# Editing a minibinder against a cytochrome c domain

The starting design is an 83-residue minibinder that lays two helices against its target, a cytochrome c domain-containing protein from Neisseriales.

Target sequence: MMGLFGALLLAGSAQADRDPEALARTWCANCHGADGNSVSPLFPRIAGQQAAYLGQQLKLFREQSRSDQAAHDYMWGVAGGLSDAEIAGVAGYFAAQTPKPNYAAGDAARPAVGKEIFLRGKGDSVPACFACHGPRAEGTEQAPRLAGQHAAYLLKQLHVFSTSQRPAAVSMQAIVHGLNEEELNSLAAYLQGL

Starting design: NSSDYYFDNDEGLTEEEKEKKKKIFEKFDEVAEKSAEISEDIEELIEDAEDFPEAKEELKELRELLLERFEVLLKIFRKVRSQ

Computed backbone of the complex, before any changes:
Amino acid sequence: MMGLFGALLLAGSAQADRDPEALARTWCANCHGADGNSVSPLFPRIAGQQAAYLGQQLKLFREQSRSDQAAHDYMWGVAGGLSDAEIAGVAGYFAAQTPKPNYAAGDAARPAVGKEIFLRGKGDSVPACFACHGPRAEGTEQAPRLAGQHAAYLLKQLHVFSTSQRPAAVSMQAIVHGLNEEELNSLAAYLQGL
Amino acid sequence: NSSDYYFDNDEGLTEEEKEKKKKIFEKFDEVAEKSAEISEDIEELIEDAEDFPEAKEELKELRELLLERFEVLLKIFRKVRSQ
């Protein structure tokens, strides 16, 4: 008679929190891949990303504070139904995934300028990127992992930072204004190859 | 803490109505799972199509269409959740 709690388990009038791996392998995987190593350059790789960063971004999507077009089209629908526990679980799940190399740089972008900007910054207005993002762009508690991220996604986000659509990225907003389009493209290409 | 629920508005629903809505959302979960499986298979075909460049490009267009259809699923899901 040790199973007397079965009726208690079935009495849920509220939606129980879903299993984070099940969420990851169904809803998230359609765009990010089940291990977070998305193959489409339109959707970020989130494997090995800082769990705190993922959790914060999911809350911003749920609140609709992160409001760029892709957020509106894809993440508001997914994030709008997530509980705090589901957010934490999904963030932990993807943070624990192993990031894969992203060597598909088929467009011959010149990453040498981007490497110099990443390591040295540019003038007084653009600090060295590694100071916040880590020497291999692996991320820190202060700034997300960028290594291996799709260049197209990075470039889109760099353009979005010049708007009010990502309000939590105020420091990146100022930095993007210091770079021209060629420099942004070169930086994105460099980061993807890491 | 009704803000953590699957539904935006489930006040006034009987237990039978809540159970029916739960089953609808379980079906959405199943559709999302099958969509993910199809997308993975299409991606595998793209990887295998290196010797067929026109087919590879057409498969990439199909991948875009599948993502657009998943966007429609998300819009429907949002509407059902808000009711």
């Amino acid at each position: 008679m040790m199973g007397l709690f079965g009726a208690l388990l079935l009495a849920g009038s509220a939606q129980a929190d879903r299993d984070p791996e099940a969420l990851a392998r169904t809803w998230c995987a359609n765009c990010h891949g089940a291990d977070g190593n998305s193959v489409s350059p339109l959707f970020p790789r989130i494997a090995g990303q800082q769990a705190a960063y993922l959790g914060q971004q999911l809350k911003l999507f749920r609140e609709q504070s992160r409001s760029d077009q892709a957020a509106h089209d894809y993440m508001w629908g997914v994030a709008g139904g997530l509980s705090d526990a589901e957010i934490a679980g999904v963030a932990g799940y993807f943070a624990a995934q192993t990031p894969k190399p992203n060597y598909a740089a088929g467009d011959a972008a010149r990453p040498a300028v981007g490497k110099e900007i990443f390591l040295r910054g540019k003038g007084d207005s653009v600090p060295a990127c590694f100071a916040c993002h880590g020497p291999r762009a692996e991320g820190t508690e202060q700034a997300p992992r960028l290594a291996g991220q799709h260049a197209a996604y990075l470039l889109k986000q760099l353009h979005v930072f010049s708007t009010s659509q990502r309000p939590a990225a105020v420091s990146m907003q100022a930095i993007v204004h210091g770079l021209n389009e060629e420099e942004l493209n070169s930086l994105a290409a460099y980061l993807q190859g890491l | 803490n009704s803000s953590d629920y699957y539904f935006d508005n489930d006040e006034g629903l009987t237990e039978e109505e809540k159970e029916k809505k739960k089953k609808i959302f379980e079906k959405f979960d199943e559709v999302a799972e099958k969509s993910a499986e199809i997308s993975e298979d299409i991606e595998e075909l793209i990887e295998d199509a290196e010797d067929f460049p026109e087919a590879k490009e057409e498969l990439k267009e199909l991948r875009e269409l599948l993502l657009e259809r998943f966007e429609v699923l998300l819009k429907i899901f949002r509407k059902v959740r808000s009711q």

On the binder's first helix, F28, D29 and A32 gather around the target's W27, while S35 and the backbone at positions 32 and 36 hydrogen-bond to the target's N30. The second helix also reaches that tryptophan, through F70, L74 and F77, and extends across the target's F43 and the stretch from H72 to G80.

All structures and binding effects here come from computation rather than experiment. Each round makes one edit to the parent, the best design so far.

## Round 1: F to V at position 28

With F to V at position 28, predicted affinity falls sharply. The parent's phenylalanine rests against the target's W27, whereas the variant cannot be placed reliably. Valine is shorter and less comfortable in a helix, so it probably cannot stand in for the ring.

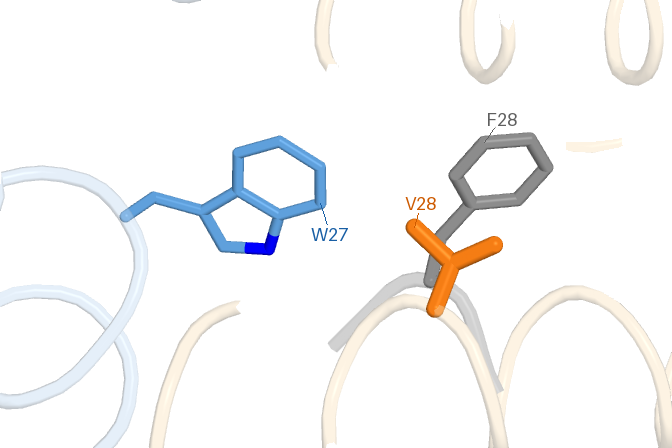
F to V at position 28 beside the target's W27, with the old side chain in gray, the new one in orange and the target in blue. Only one of the repeated predictions is pictured each time, with dashes for its possible hydrogen bonds; only those that persist from model to model count as bonds in the text.

## Round 2: S to N at position 35

Changing S to N at position 35 leaves computed binding about level. Both side chains hydrogen-bond to the target's N30, which suggests that a hydroxyl and an amide serve similarly here. The parent keeps its serine.

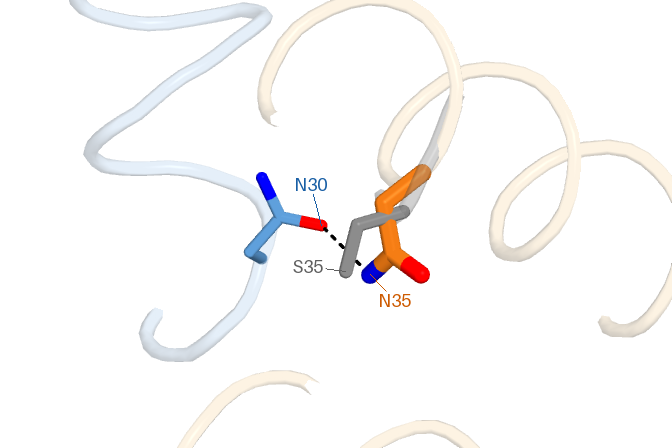
S to N at position 35, with the target's N30.

## Round 3: A to V at position 32

After A to V at position 32, the design is predicted to bind much more weakly. Alanine sits against the target's W27 while its backbone bonds to the target's N30. With valine, no dependable arrangement emerges, perhaps because two extra methyl groups prevent such a close approach.

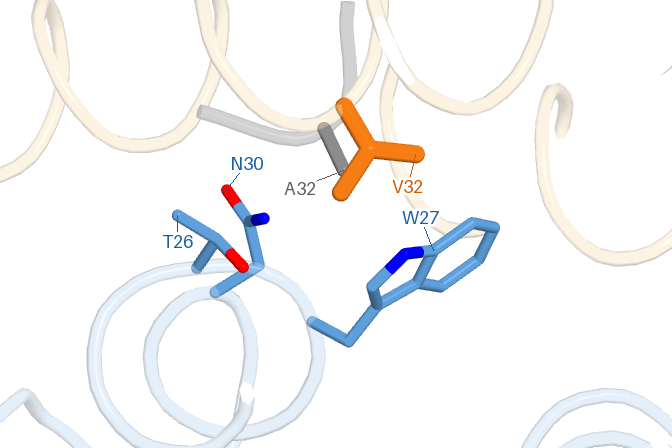
A to V at position 32, among the target's T26, W27 and N30.

## Round 4: A to H at position 32

Computed binding goes down steeply with A to H at position 32. In principle a histidine ring could stack on the target's W27, but this variant finds no convincing fit. As with valine, lack of room is the likely cause.

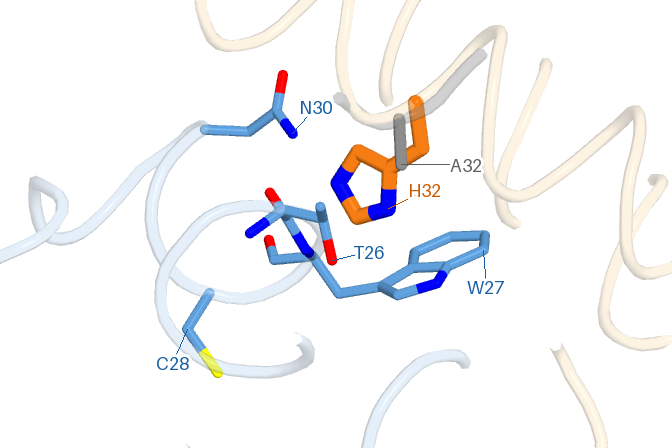
A to H at position 32, laid onto the parent's pose near the target's T26, W27, C28 and N30.

## Round 5: D to Q at position 29

Predicted affinity is far lower for D to Q at position 29. The aspartate makes a salt bridge with the target's R18 and a hydrogen bond to its W27. Glutamine is neutral and longer, so it gives up the charge pairing and may misplace the hydrogen bond. The variant's position on the target is uncertain.

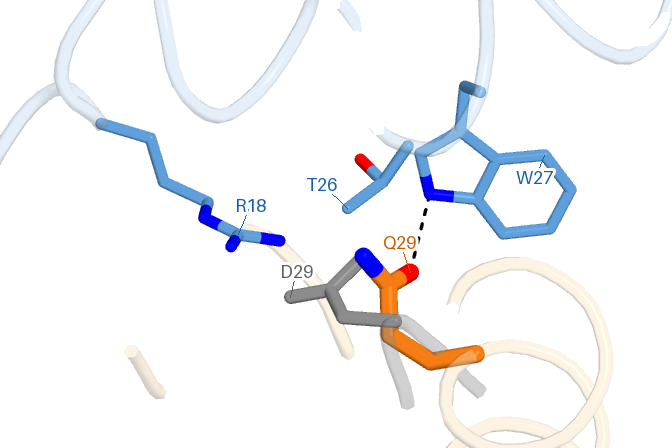
D to Q at position 29, with the target's R18, T26 and W27.

## Round 6: E to Q at position 33

The edit E to Q at position 33 makes little difference to predicted affinity. Old and new side chains both lean on the target's T26, so this contact does not appear to need a charge. The edit is not carried forward.

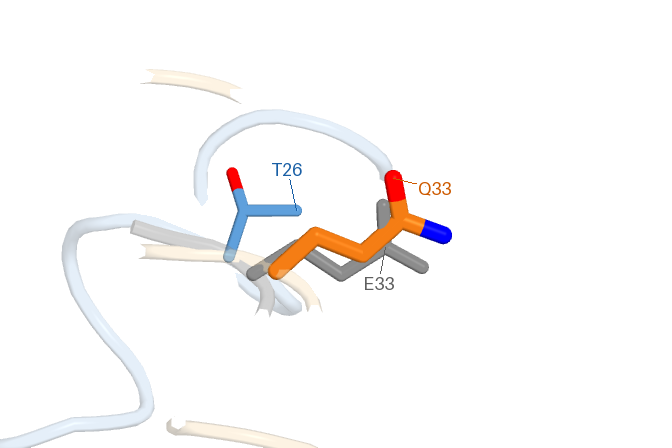
E to Q at position 33, next to the target's T26.

## Round 7: E to H at position 33

With E to H at position 33, computed binding goes down. The parent touches the target's T26 here, but the variant has no well-defined placement. Since neutral glutamine is tolerated, histidine's shorter, stiffer shape is a likelier explanation than the lost charge.

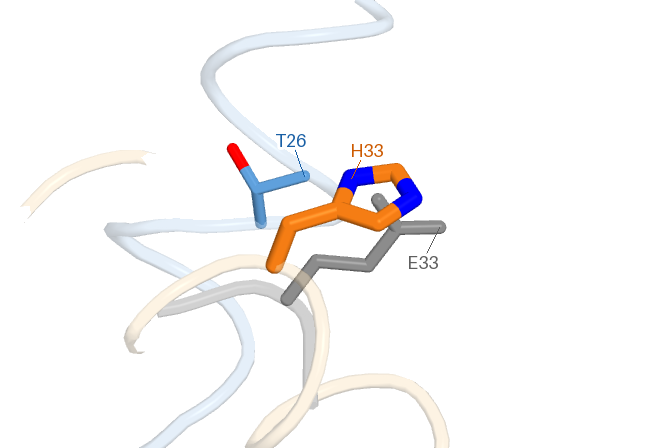
E to H at position 33, next to the target's T26.

## Round 8: F to H at position 25

Predicted affinity holds roughly steady after F to H at position 25. The binder shifts on the target, but neither residue makes a consistent contact from this first-helix site. The parent stays as it is.

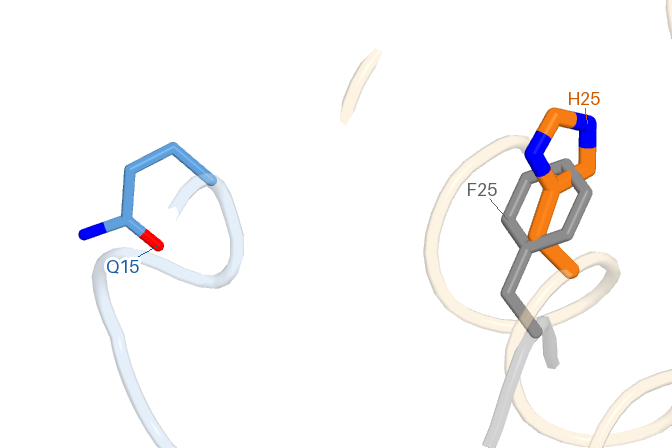
F to H at position 25, with the target's Q15.

## Round 9: S to D at position 35

On changing S to D at position 35, predicted affinity falls a long way. Serine's hydrogen bond to the target's N30 gives way to a poorly defined complex. Asparagine is tolerated and nearly the same size as aspartate, which points to the negative charge, or the loss of a hydrogen-bond donor, as the problem.

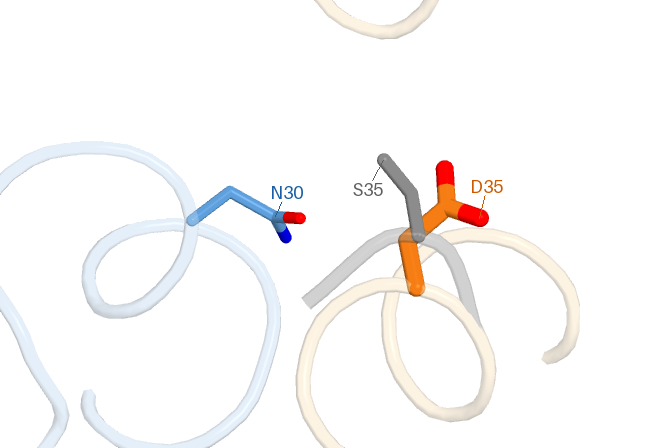
S to D at position 35, with the target's N30.

## Round 10: A to E at position 36

The variant with A to E at position 36 is predicted to bind far more weakly. In the parent, the backbone here comes close enough to hydrogen-bond to the target's N30. A long, charged side chain may be hard to accommodate at that distance, and the variant does not dock convincingly.

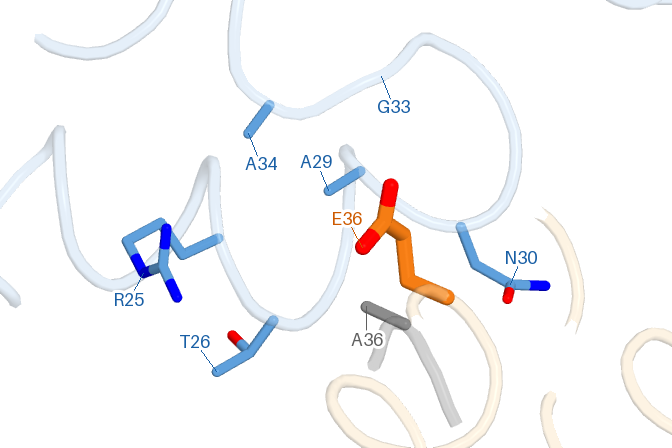
A to E at position 36, with target residues including R25, T26, N30 and A34.

## Round 11: A to R at position 32

For A to R at position 32, predicted affinity is much lower. No reliable fit replaces alanine's contacts with the target's W27 and N30. Branched, aromatic and positively charged replacements have now all fared badly, so their shared feature, greater bulk, is the probable reason.

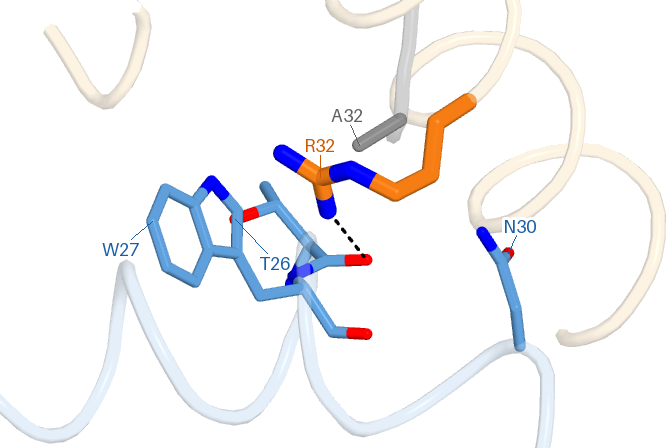
A to R at position 32, among the target's T26, W27 and N30.

## Round 12: F to Y at position 77

With F to Y at position 77, predicted affinity rises sharply. This second-helix ring lies against the target's W27 before and after, and the binder shifts its seating. Tyrosine preserves the aromatic surface and adds a hydroxyl, though the contacts do not explain so large a gain. This design becomes the parent.

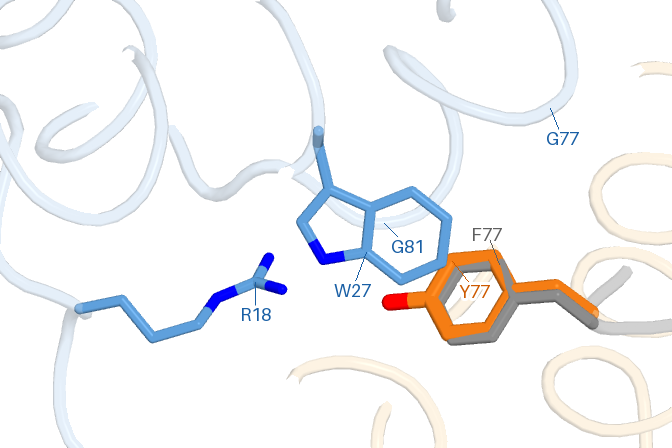
F to Y at position 77, with the target's R18, W27, G77 and G81.

## Round 13: F to D at position 70

Changing F to D at position 70 sends computed binding far down. The phenylalanine covers the target's W27, N30 and C31, and without it the binder has no clear resting place. Aspartate probably leaves a gap while putting a charge where water has little access.

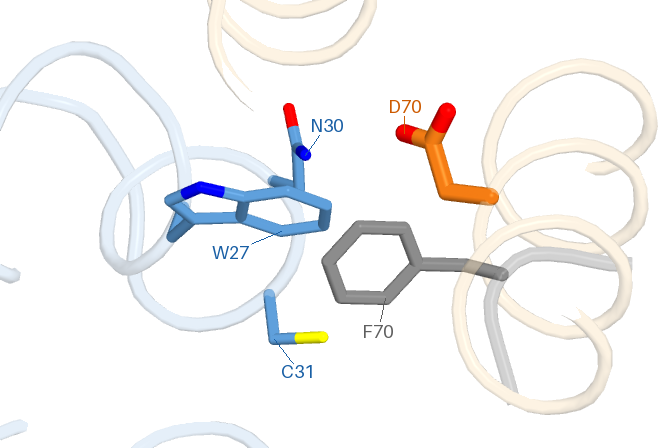
F to D at position 70, with the target's W27, N30 and C31.

## Round 14: S to E at position 2

After S to E at position 2, the design is predicted to bind about as tightly as the parent. The site lies in a loop at the start of the binder, where neither residue keeps in contact with the target. Serine stays.

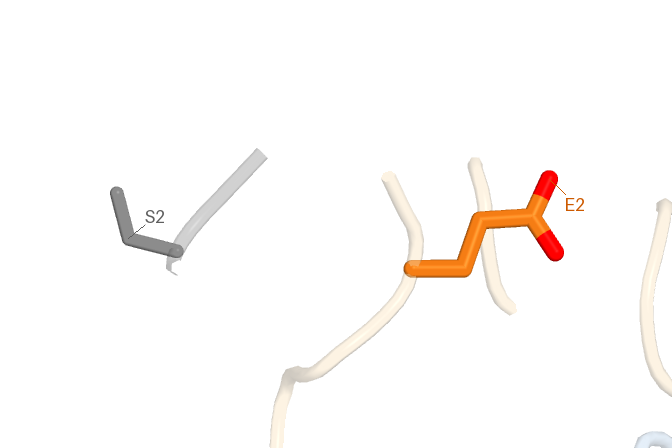
S to E at position 2, with the parent laid onto the new pose and no target residue near enough to draw.

## Round 15: E to M at position 71

Computed binding goes up substantially with E to M at position 71. The second-helix glutamate touches the target's Y74 but lies near its D73, another negative charge. Methionine keeps the tyrosine contact and also reaches the target's F43, plausibly trading repulsion for hydrophobic packing.

The binder shifts as well. Its K75 now meets the target's D73 and Y74, and its R78 settles against the target's H72. In exchange, binder residues E43, L74 and R81 lose contact with the target's V39, V78 and G81, respectively. The edit is kept.

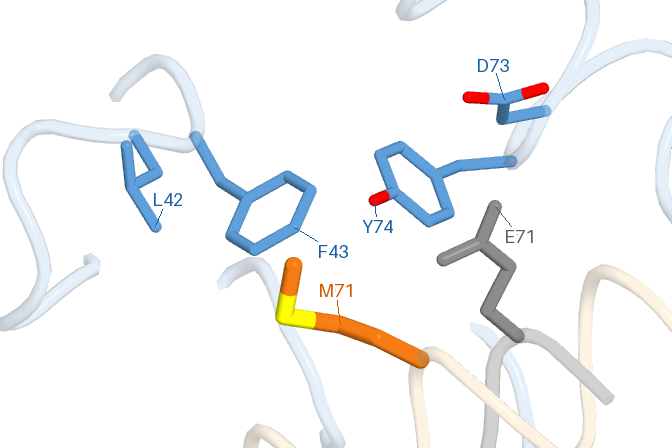
E to M at position 71, with the target's L42, F43, D73 and Y74.

## The design with Y77 and M71

The best design overall combines F to Y at position 77 with E to M at position 71. Its interface is modelled with confidence, and its predicted affinity is far higher than that of the starting design.

Final design: NSSDYYFDNDEGLTEEEKEKKKKIFEKFDEVAEKSAEISEDIEELIEDAEDFPEAKEELKELRELLLERFMVLLKIYRKVRSQ

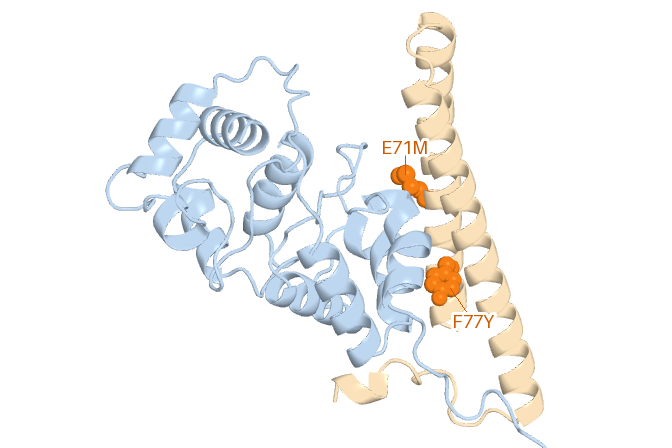
The final complex, with the target in pale blue, the binder in pale orange and the edited side chains Y77 and M71 as orange spheres.

## What this target wants

The predictions favor a binder that surrounds the target's W27 with aromatic rings and approaches its N30 closely. On the first helix, that means phenylalanine at 28, small alanines at 32 and 36, and aspartate at 29 to pair with the target's R18. Position 35 suits a neutral hydrogen-bonding residue, serine or asparagine, while 33 accepts glutamate or glutamine.

On the second helix, they favor phenylalanine at 70, tyrosine over phenylalanine at 77, and a hydrophobic methionine at 71 against the target's F43 and Y74.

To preserve predicted affinity, avoid extra bulk at binder position 32, histidine at 33, and the loss of the ring at 28 or the aspartate at 29. Keep acidic side chains away from positions 35, 36 and 70, which face the target's N30, and from 71, beside the target's D73.